Researcher: The binder covers a largely hydrophobic surface of UPF0098 protein Mb1945c from Mycobacterium bovis, formed by an N-terminal helix and neighboring strands and loops.

The target sequence is: MESTVAHAFHRFALAILGLALPVALVAYGGNGDSRKAAPLAPKAAALGRSMPETPTGDVLTISSPAFADGAPIPEQYTCKGANIAPPLTWSAPFGGALVVDDPDAPREPYVHWIVIGIAPGAGSTADGETPGGGISLPNSSGQPAYTGPCPPAGTGTHHYRFTLYHLPAVPPLAGLAGTQAARVIAQAATMQARLIGTYEG

The starting minibinder, of 92 residues, is: SMKAVREALEEFVEHLGVSFEQVELILNLGKTATKKQKKKYREMLLEIEKDVDKKAEELLEQLKGYPKIRKRLKEIMKEVRKDFKKWRKQVQ

Co-folded model of the target and the binder:
């Protein structure tokens, strides 16, 4: 069954796209309006399957101006500094989700950040910002935010994975946090790109 | 030109689709949210609405030569804003 939000989107999409119908708008202005001209149906515009205009670059990418792939994460983005999200640069032609985790944590990866609903296209952030249009979900500490690297002293170098995912549809995430949410996102994803930063306690 | 108008409307509709995906996610998360989380989710819905309004204003600027289309788009946007109010109430 289609959600009420999806129904609202389809109704608005049809109404807005109908504004550009040249013949129907001119020829039939004297009768019932947009409903009579609604043969324009964007079937591919189902909420979870929206396809934006293709940005330059069809490849999912992620990088940071603050550190190179495989390089140390500057202290200001860790628990020893301001503990804010690092600046990111990305291309997500169809939008996406970001998961930041530490696979070097015991038993299972520790999730530092989950961002969903990243808008289609290329973008960048400043310090402490969330990727465009994205919403943070609860991380492994239960906070809907970025929490920076904070590995215990003496545990060596940890490798933090900034993984950008393409999600063709929003998976069911209600009530999920941390590793469970990250797992559902990864299983629903059809593409990924990764930036690795290091830090040691 | 009408080609440029169609392209601008299509781009806006795609942005609207992404925004409504975010709304649906927030509403689903809100079903099991605490009162504190619900307040944050309502703030996020307000931010999404502000972004949609900003994109609509940009589109209206592109449509300066098409007053009938502009008027109809403004009417549609009033209904969009009504739905955002309804959705915020669902997360109370």
């Amino acid at each position: 069954m289609e959600s009420t939000v999806a129904h609202a989107f389809h109704r608005f999409a049809l109404a807005i796209l109908g504004l550009a119908l040249p013949v129907a708008l001119v020829a039939y202005g004297g009768n019932g309006d947009s409903r009579k001209a609604a043969p324009l149906a964007p079937k591919a515009a189902a909420l979870g399957r929206s396809m934006p205009e293709t940005p330059t670059g069809d490849v999912l990418t992620i990088s940071s101006p603050a550190f190179a792939d495989g390089a140390p994460i500057p202290e200001q983005y860790t628990c020893k500094g301001a503990n804010i999200a690092p600046p990111l640069t990305w291309s997500a032609p169809f939008g996406g989700a970001l998961v930041v985790d530490d696979p070097d944590a015991p038993r299972e990866p520790y999730v530092h950040w989950i961002v969903i609903g990243i808008a289609p296209g290329a973008g960048s952030t400043a310090d402490g910002e969330t990727p465009g249009g994205g919403i943070s979900l609860p991380n492994s500490s239960g906070q809907p935010a970025y929490t920076g690297p904070c590995p215990p002293a003496g545990t060596g170098t940890h490798h933090y994975r900034f993984t950008l995912y393409h999600l063709p549809a929003v998976p069911p995430l209600a009530g999920l946090a941390g590793t469970q949410a990250a797992r559902v996102i990864a299983q629903a994803a059809t593409m990924q790109a990764r930036l690795i930063g290091t830090y040691e306690g | 030109s009408m080609k440029a108008v169609r392209e601008a409307l299509e781009e806006f509709v795609e942005h609207l689709g992404v925004s409504f995906e975010q709304v649906e996610l927030i509403l689903n998360l809100g079903k099991t949210a605490t009162k504190k989380q619900k307040k944050k989710y309502r703030e996020m819905l307000l931010e999404i609405e502000k972004d949609v309004d900003k994109k609509a204003e940009e589109l209206l600027e592109q449509l300066k030569g098409y007053p009938k289309i502009r008027k109809r788009l403004k009417e549609i946007m009033k209904e969009v804003r009504k739905d955002f109010k309804k959705w915020r109430k669902q997360v109370q």

How do they meet?

Modeller: All structures and outcomes here come from prediction, not measurement. The binder's first and third helices lie against the target helix, covering its Phe9, Phe12, Ile16 and Leu19. The first two binder helices also reach target Ile135. Each variant mutates the binder and is compared with the parent, the best design so far.

Researcher: What comes of His15 to Phe with Val18 to Tyr, in the first helix?

Modeller: His15 has no stable contact, and Val18 rests on target Pro120. The pair is predicted to be neutral. The binder shifts, and its Tyr18 hydrogen-bonds to the backbone of target Gly117 and Ala119, while Phe15 finds no partner. New hydrogen bonds evidently do not guarantee a gain.

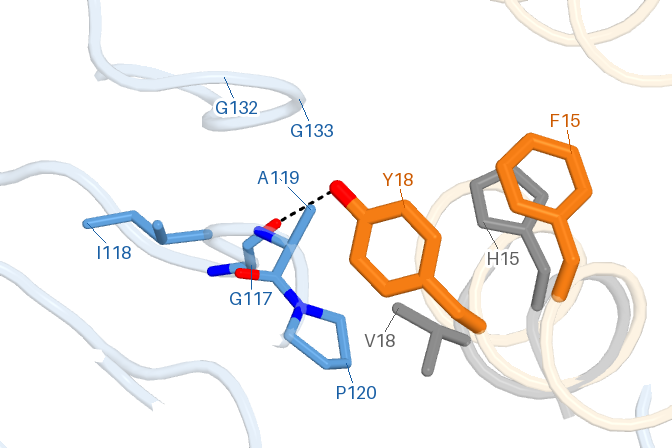
Val18 to Tyr and His15 to Phe, with old side chains gray, new ones orange, and target residues, including Gly117, Ala119 and Pro120, blue. Here and below, any dashes link polar atoms that lie close in one sampled model; the text goes by what most predictions agree on, which may be fewer bonds.

Researcher: And Glu21 to Ser with Met44 to Lys?

Modeller: Glu21, in the first helix, has no lasting partner, while Met44, in the second, touches target Ile135. The variant ranks about the same. In a shifted pose, Ser21 meets target Met51 and Val170, and Lys44 hydrogen-bonds to the backbone of target Gly133. That bond may only compensate for the lost methionine packing.

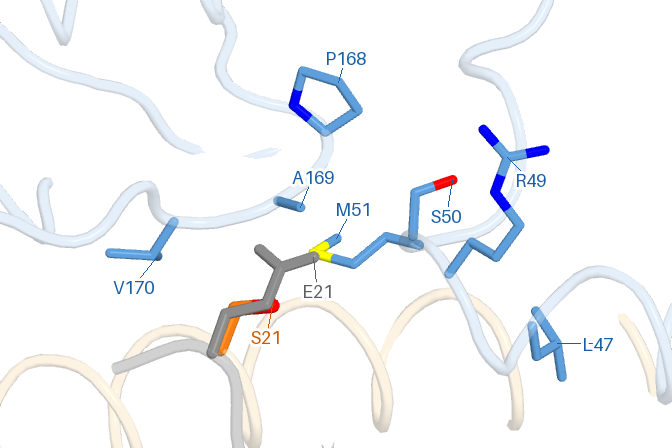
Glu21 to Ser, with target Met51, Ala169 and Val170.

Researcher: What about Glu14 to Asp with Gln22 to Leu, both in the first helix?

Modeller: Glu14 makes no consistent contact, and Gln22 hydrogen-bonds to the backbone of target Gly117 and Gly133. Predicted affinity hardly moves. The pose changes, with Asp14 against target Ala41 and Leu22 against target Gly117 and Val170. Nonpolar packing seems to replace the hydrogen bonds at little net cost.

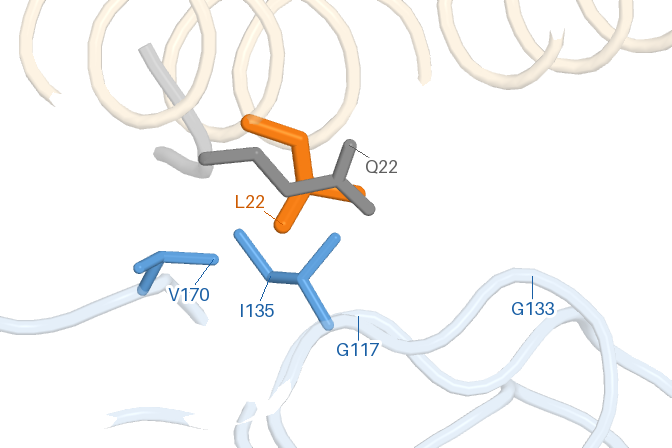
Gln22 to Leu, with target Gly117, Gly133, Ile135 and Val170.

Researcher: How does Glu21 to Ser fare alone?

Modeller: Replacing this unengaged glutamate is predicted to be neutral. The binder moves, and Ser21 only grazes target Met51 and the target loop from Leu167 to Val170, perhaps too lightly to matter.

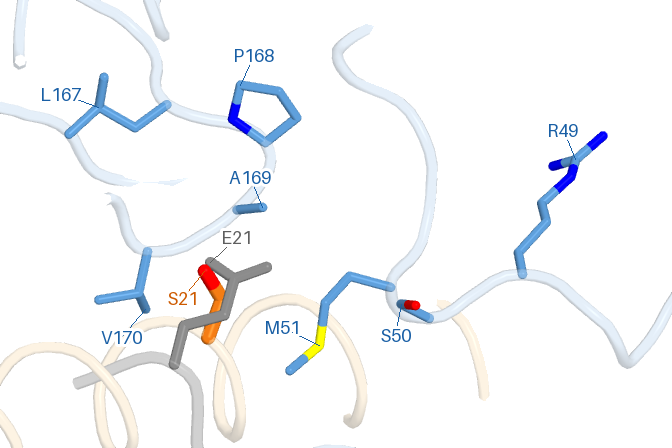
Glu21 to Ser, with target Met51 and Leu167 through Val170.

Researcher: Suppose Glu14 to Asp, Val18 to Tyr and Glu79 to Asp come together.

Modeller: In the parent, Glu14 is free, Val18 touches target Pro120, and Glu79, in the third helix, lies on target Phe12. The calculation shows no preference. In the altered pose, Asp14 forms a salt bridge with target Arg49, Tyr18 hydrogen-bonds to the backbone of target Val170, and Asp79 stays on target Phe12. Binder Leu9 loses target Leu19, which may offset the additions.

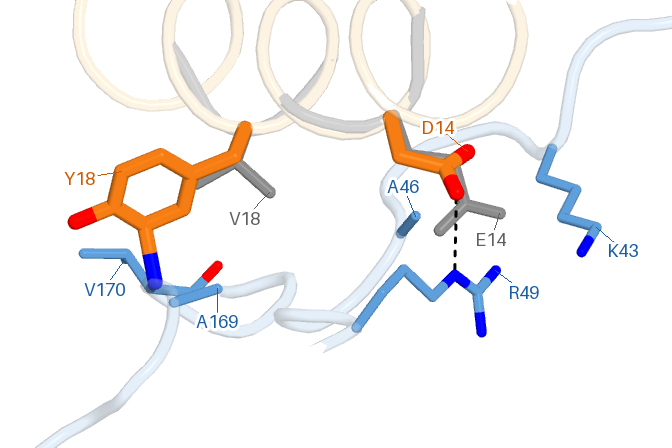
Glu14 to Asp and Val18 to Tyr, with target Arg49 and Val170 and the old binder superimposed on the new pose.

Researcher: What happens with Leu9 to Lys and Val13 to Ile?

Modeller: Both lie in the first helix, Leu9 against target Ile16, Leu19 and Ala20, and Val13 against target Phe9, Ala13, Ile16 and Leu17. The modelled interface deteriorates. Ile13 keeps the same partners, but the binder shifts, and Lys9 gives up the leucine's packing, touching target Leu17 and bonding to the backbone of target Leu17 and Leu19. A charge on this hydrophobic patch is the likelier cause, though the mutations are not separated here.

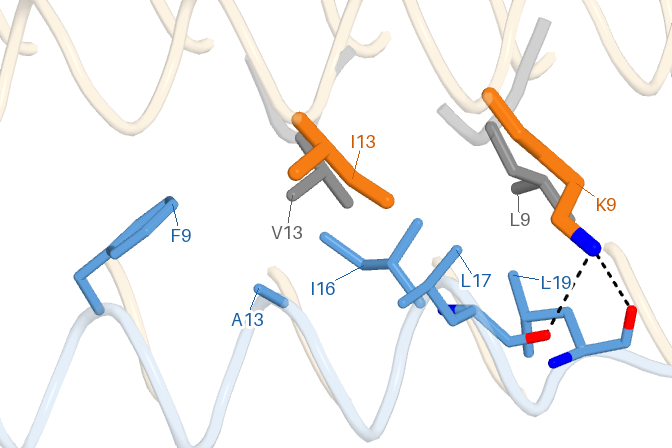
Val13 to Ile and Leu9 to Lys, with target Phe9, Ile16, Leu17 and Leu19 and the old binder superimposed on the new pose.

Researcher: And Glu14 to Tyr with Ile69 to Glu?

Modeller: Glu14 has no regular partner, and Ile69, in the third helix, touches target Leu19. The ranking is essentially unchanged. Tyr14 reaches target Gly48, Arg49, Met51 and Pro120, and Glu69 still meets target Leu19. The first helix loses some packing on target Leu17 and Ala20, possibly cancelling any gain.

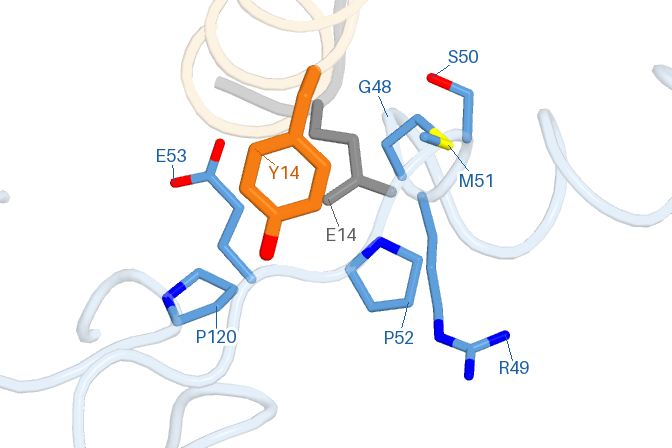
Glu14 to Tyr, with target Gly48, Arg49, Met51 and Pro120.

Researcher: What does Gln22 to Leu do by itself?

Modeller: It removes the glutamine's bonds to target Gly117 and Gly133, and predicted affinity holds level. With the binder repositioned, Leu22 sits against target Ile116, Gly117 and Ile135. This site offers both backbone polar groups and hydrophobic side chains, so it plausibly accommodates either residue.

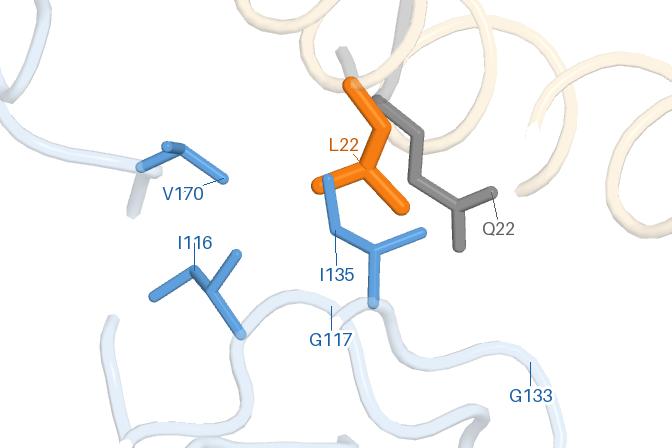
Gln22 to Leu, with target Ile116, Gly117 and Ile135.

Researcher: What about combining Val18 to Tyr, Glu21 to Ser and Met44 to Lys?

Modeller: The parent is still the starting design, with Val18 on target Pro120, Glu21 free and Met44 on target Ile135. Predicted affinity rises sharply, and this variant becomes the parent. In a new pose, Ser21 hydrogen-bonds to the backbone of target Val170, and Lys44 to that of target Gly117 and Gly133 while retaining the Ile135 contact. Tyr18 brushes the target around Gly95 and Pro168, and binder Leu25 and Leu29 gain target Ala174. Each mutation also appears in neutral variants, so they probably cooperate to seat the binder against exposed backbone.

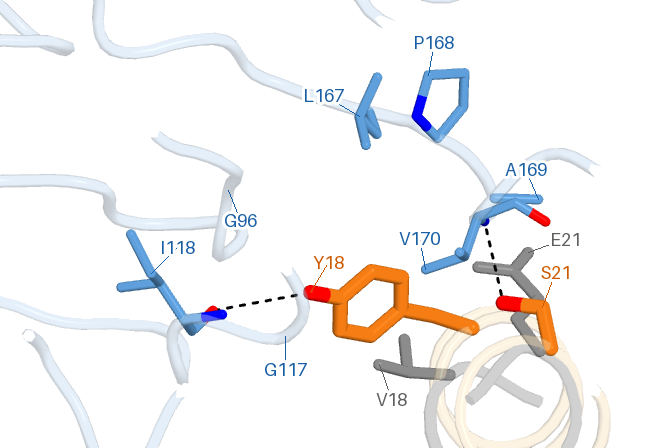
Val18 to Tyr and Glu21 to Ser, with target Gly96, Gly117 and Leu167 through Val170.

Researcher: From there, what follows from Glu11 to Trp, Asn28 to Leu and Lys44 to Leu?

Modeller: In the first helix, Glu11 is unengaged and Asn28 skims target Ala174, while Lys44 holds the backbone of target Gly117 and Gly133. The variant is strongly disfavored by the calculation. Trp11 finds no partner, Leu28 meets target Pro172 and Ala174, and Leu44 keeps target Ile135, but its side chain cannot hydrogen-bond. The pose shifts, and binder Ser21 loses its backbone bond too. Losing these polar anchors is a plausible cause, although no single mutation can be blamed.

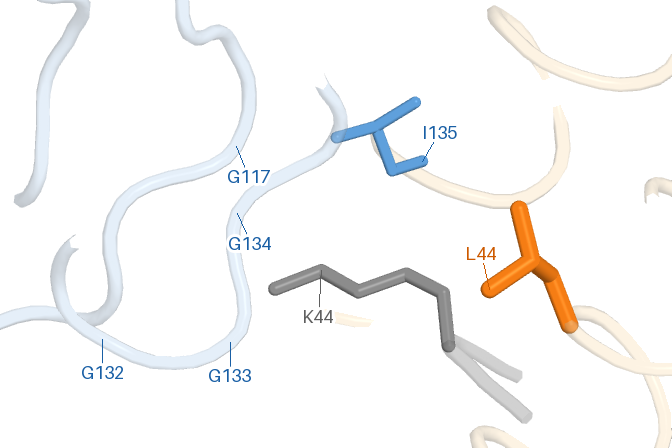
Lys44 to Leu, with target Gly117, Gly133 and Ile135.

Researcher: And Gln37 to Glu with Gln62 to Lys, in the second helix?

Modeller: Neither glutamine has a persistent target contact. The variant ranks far worse. Neither replacement engages the target, yet binder Ser21 loses its hold on target Ala169 and Val170. The contacts do not explain how the mutations cause this.

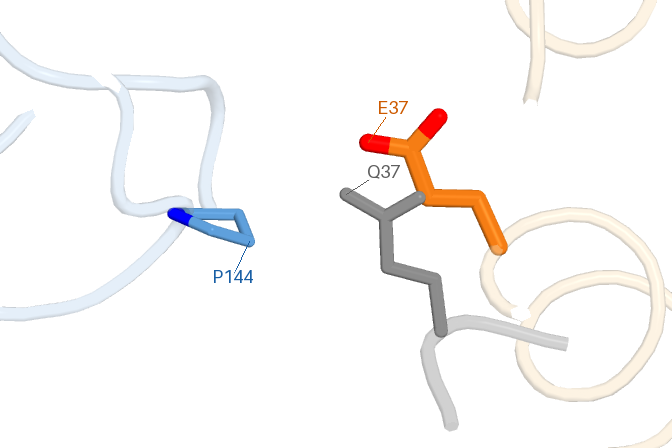
Gln37 to Glu, with target Pro144.

Researcher: How about Gln22 to Leu with Asp83 to Glu?

Modeller: In this parent, Gln22 only brushes target Gly117 and Val170, and Asp83, in the third helix, touches target Phe12. The modelled interface improves, and both mutations are carried forward. Leu22 fits against target Gly117, Ile135 and Val170, and Glu83 adds a salt bridge to target Arg11, although binder Ser21 loses its backbone bond. Leucine may cost less now that the glutamine has no hydrogen bonds to surrender, or the longer acid may help. The credit cannot be divided.

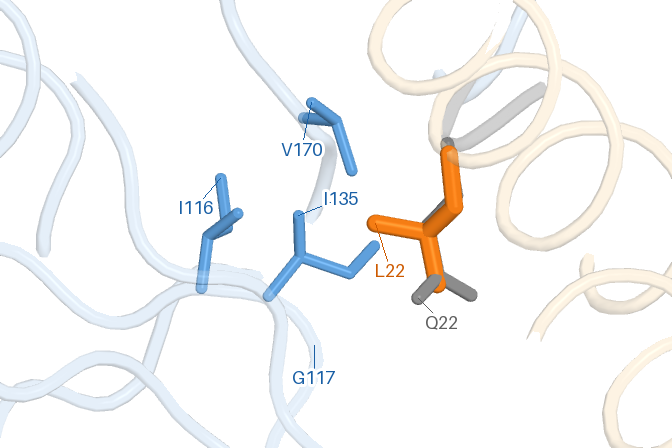
Gln22 to Leu, with target Gly117, Ile135 and Val170.

Researcher: What does Glu14 to Asp do alone?

Modeller: Glu14 lightly touches target Ser50. Shortening it is predicted to be neutral, so the parent stays. Asp14 lies against target Arg49, while binder Leu22 loses target Val170, apparently an even exchange.

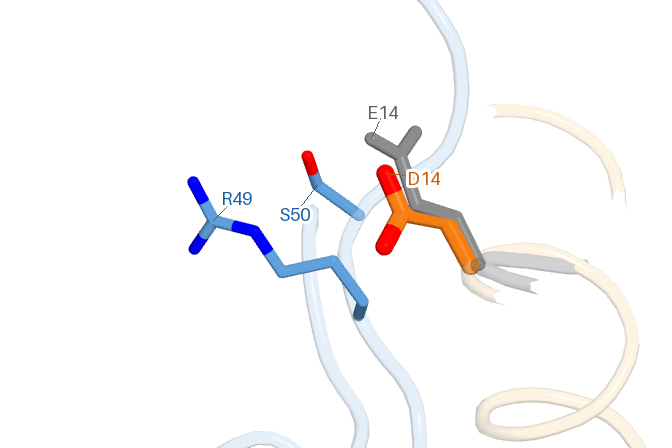
Glu14 to Asp, with target Arg49 and Ser50.

Researcher: And Glu79 to Ile?

Modeller: Glu79 rests on target Phe12. The mutation is slightly favored by the calculation and joins the parent. Ile79 covers the same ring, which plausibly suits a nonpolar neighbor better than an acid. The pose also shifts, bringing binder His15 and Tyr18 onto target Phe94 and taking binder Leu22 and Ile26 off target Ile135, so the small gain may not be local.

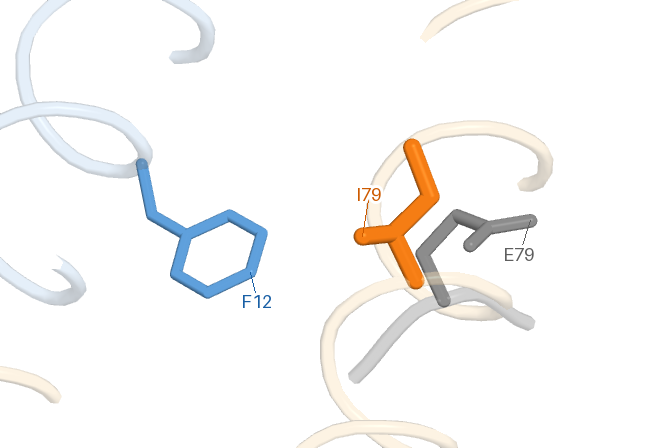
Glu79 to Ile, with target Phe12.

Researcher: What comes of His15 to Phe with Lys54 to Glu?

Modeller: His15 now touches target Phe94, and Lys54, in the second helix, has no stable partner. Predicted affinity stays about the same, and neither mutation is kept. Phe15 also meets target Phe94, and Glu54 remains free. Either ring seems adequate at binder position 15.

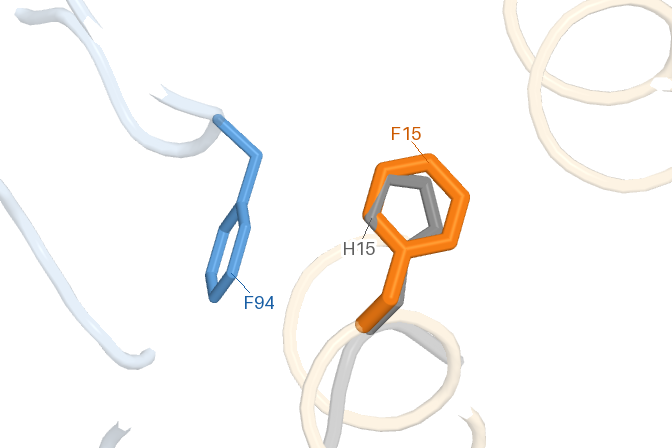
His15 to Phe, with target Phe94.

Researcher: What about Gln62 to Lys alone?

Modeller: Gln62 sits away from the interface. The mutation is predicted to be deleterious and is dropped. Lys62 makes no contact either, but binder His15 and Tyr18 lose target Phe94. Both variants carrying this lysine rank worse, suggesting an indirect effect that the contacts leave unexplained.

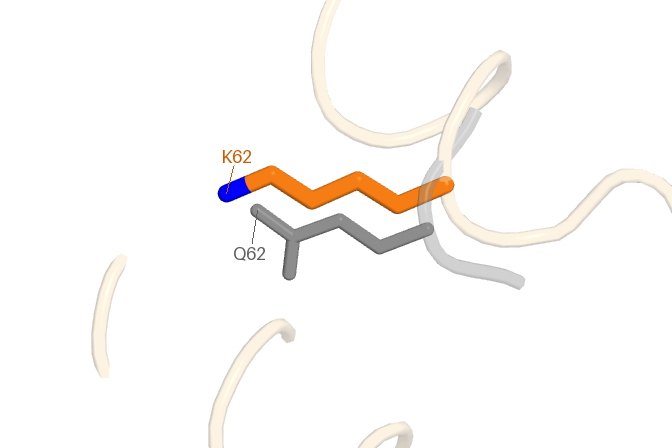
Gln62 to Lys, with no target residue near enough to be drawn.

Researcher: And Val13 to Ile alone?

Modeller: Val13 sits among target Phe9, Ala13, Ile16 and Leu17. The variant ranks level with the parent, so valine stays. Ile13 keeps all those partners, suggesting room for an extra methyl group. This points to Leu9 to Lys as the harmful half of the earlier pair, though the parent differs.

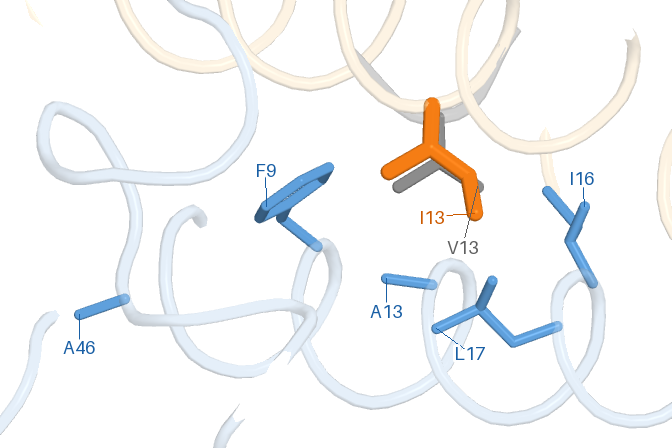
Val13 to Ile, with target Phe9, Ala13, Ile16 and Leu17.

Researcher: Which design ranks best overall?

Modeller: The one carrying Val18 to Tyr, Glu21 to Ser, Gln22 to Leu, Met44 to Lys, Glu79 to Ile and Asp83 to Glu. It ranks far better than the start, and its interface is predicted with confidence.

Its sequence is: SMKAVREALEEFVEHLGYSFSLVELILNLGKTATKKQKKKYREKLLEIEKDVDKKAEELLEQLKGYPKIRKRLKEIMKIVRKEFKKWRKQVQ

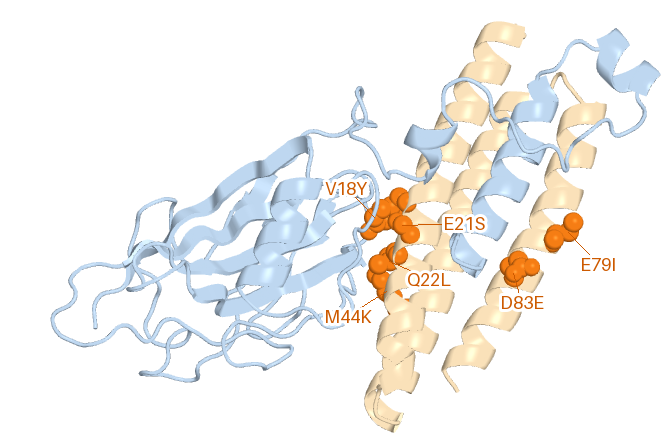
The whole final complex, with the target pale blue, the binder pale orange and side chains that differ from the start as orange spheres.

Researcher: What does this target want from a binder?

Modeller: The predictions favor hydrophobic cover for the target helix, supplied by binder Leu9, Val13, Phe20, Ile76 and Val80, with a slight preference for isoleucine at binder position 79, against target Phe12.

Beside that helix, they favor polar side chains that reach exposed backbone: binder Ser21 to target Val170, and binder Lys44 to target Gly117 and Gly133. That benefit appears in combination with binder Tyr18, whose ring ends up against target Phe94 and Pro168 through Val170. In that setting, nonpolar Leu22 and acidic Glu83 on the binder are favored as a pair, though the salt bridge to target Arg11 is absent from the final model.

The predictions argue against lysine at binder position 62 and, less directly, against a charge at position 9 or the loss of the hydrogen-bond donor at position 44. They show no clear reward for changes at binder positions 14 and 15, and favor keeping the hydrophobic cover and backbone anchors together over simply adding contacts.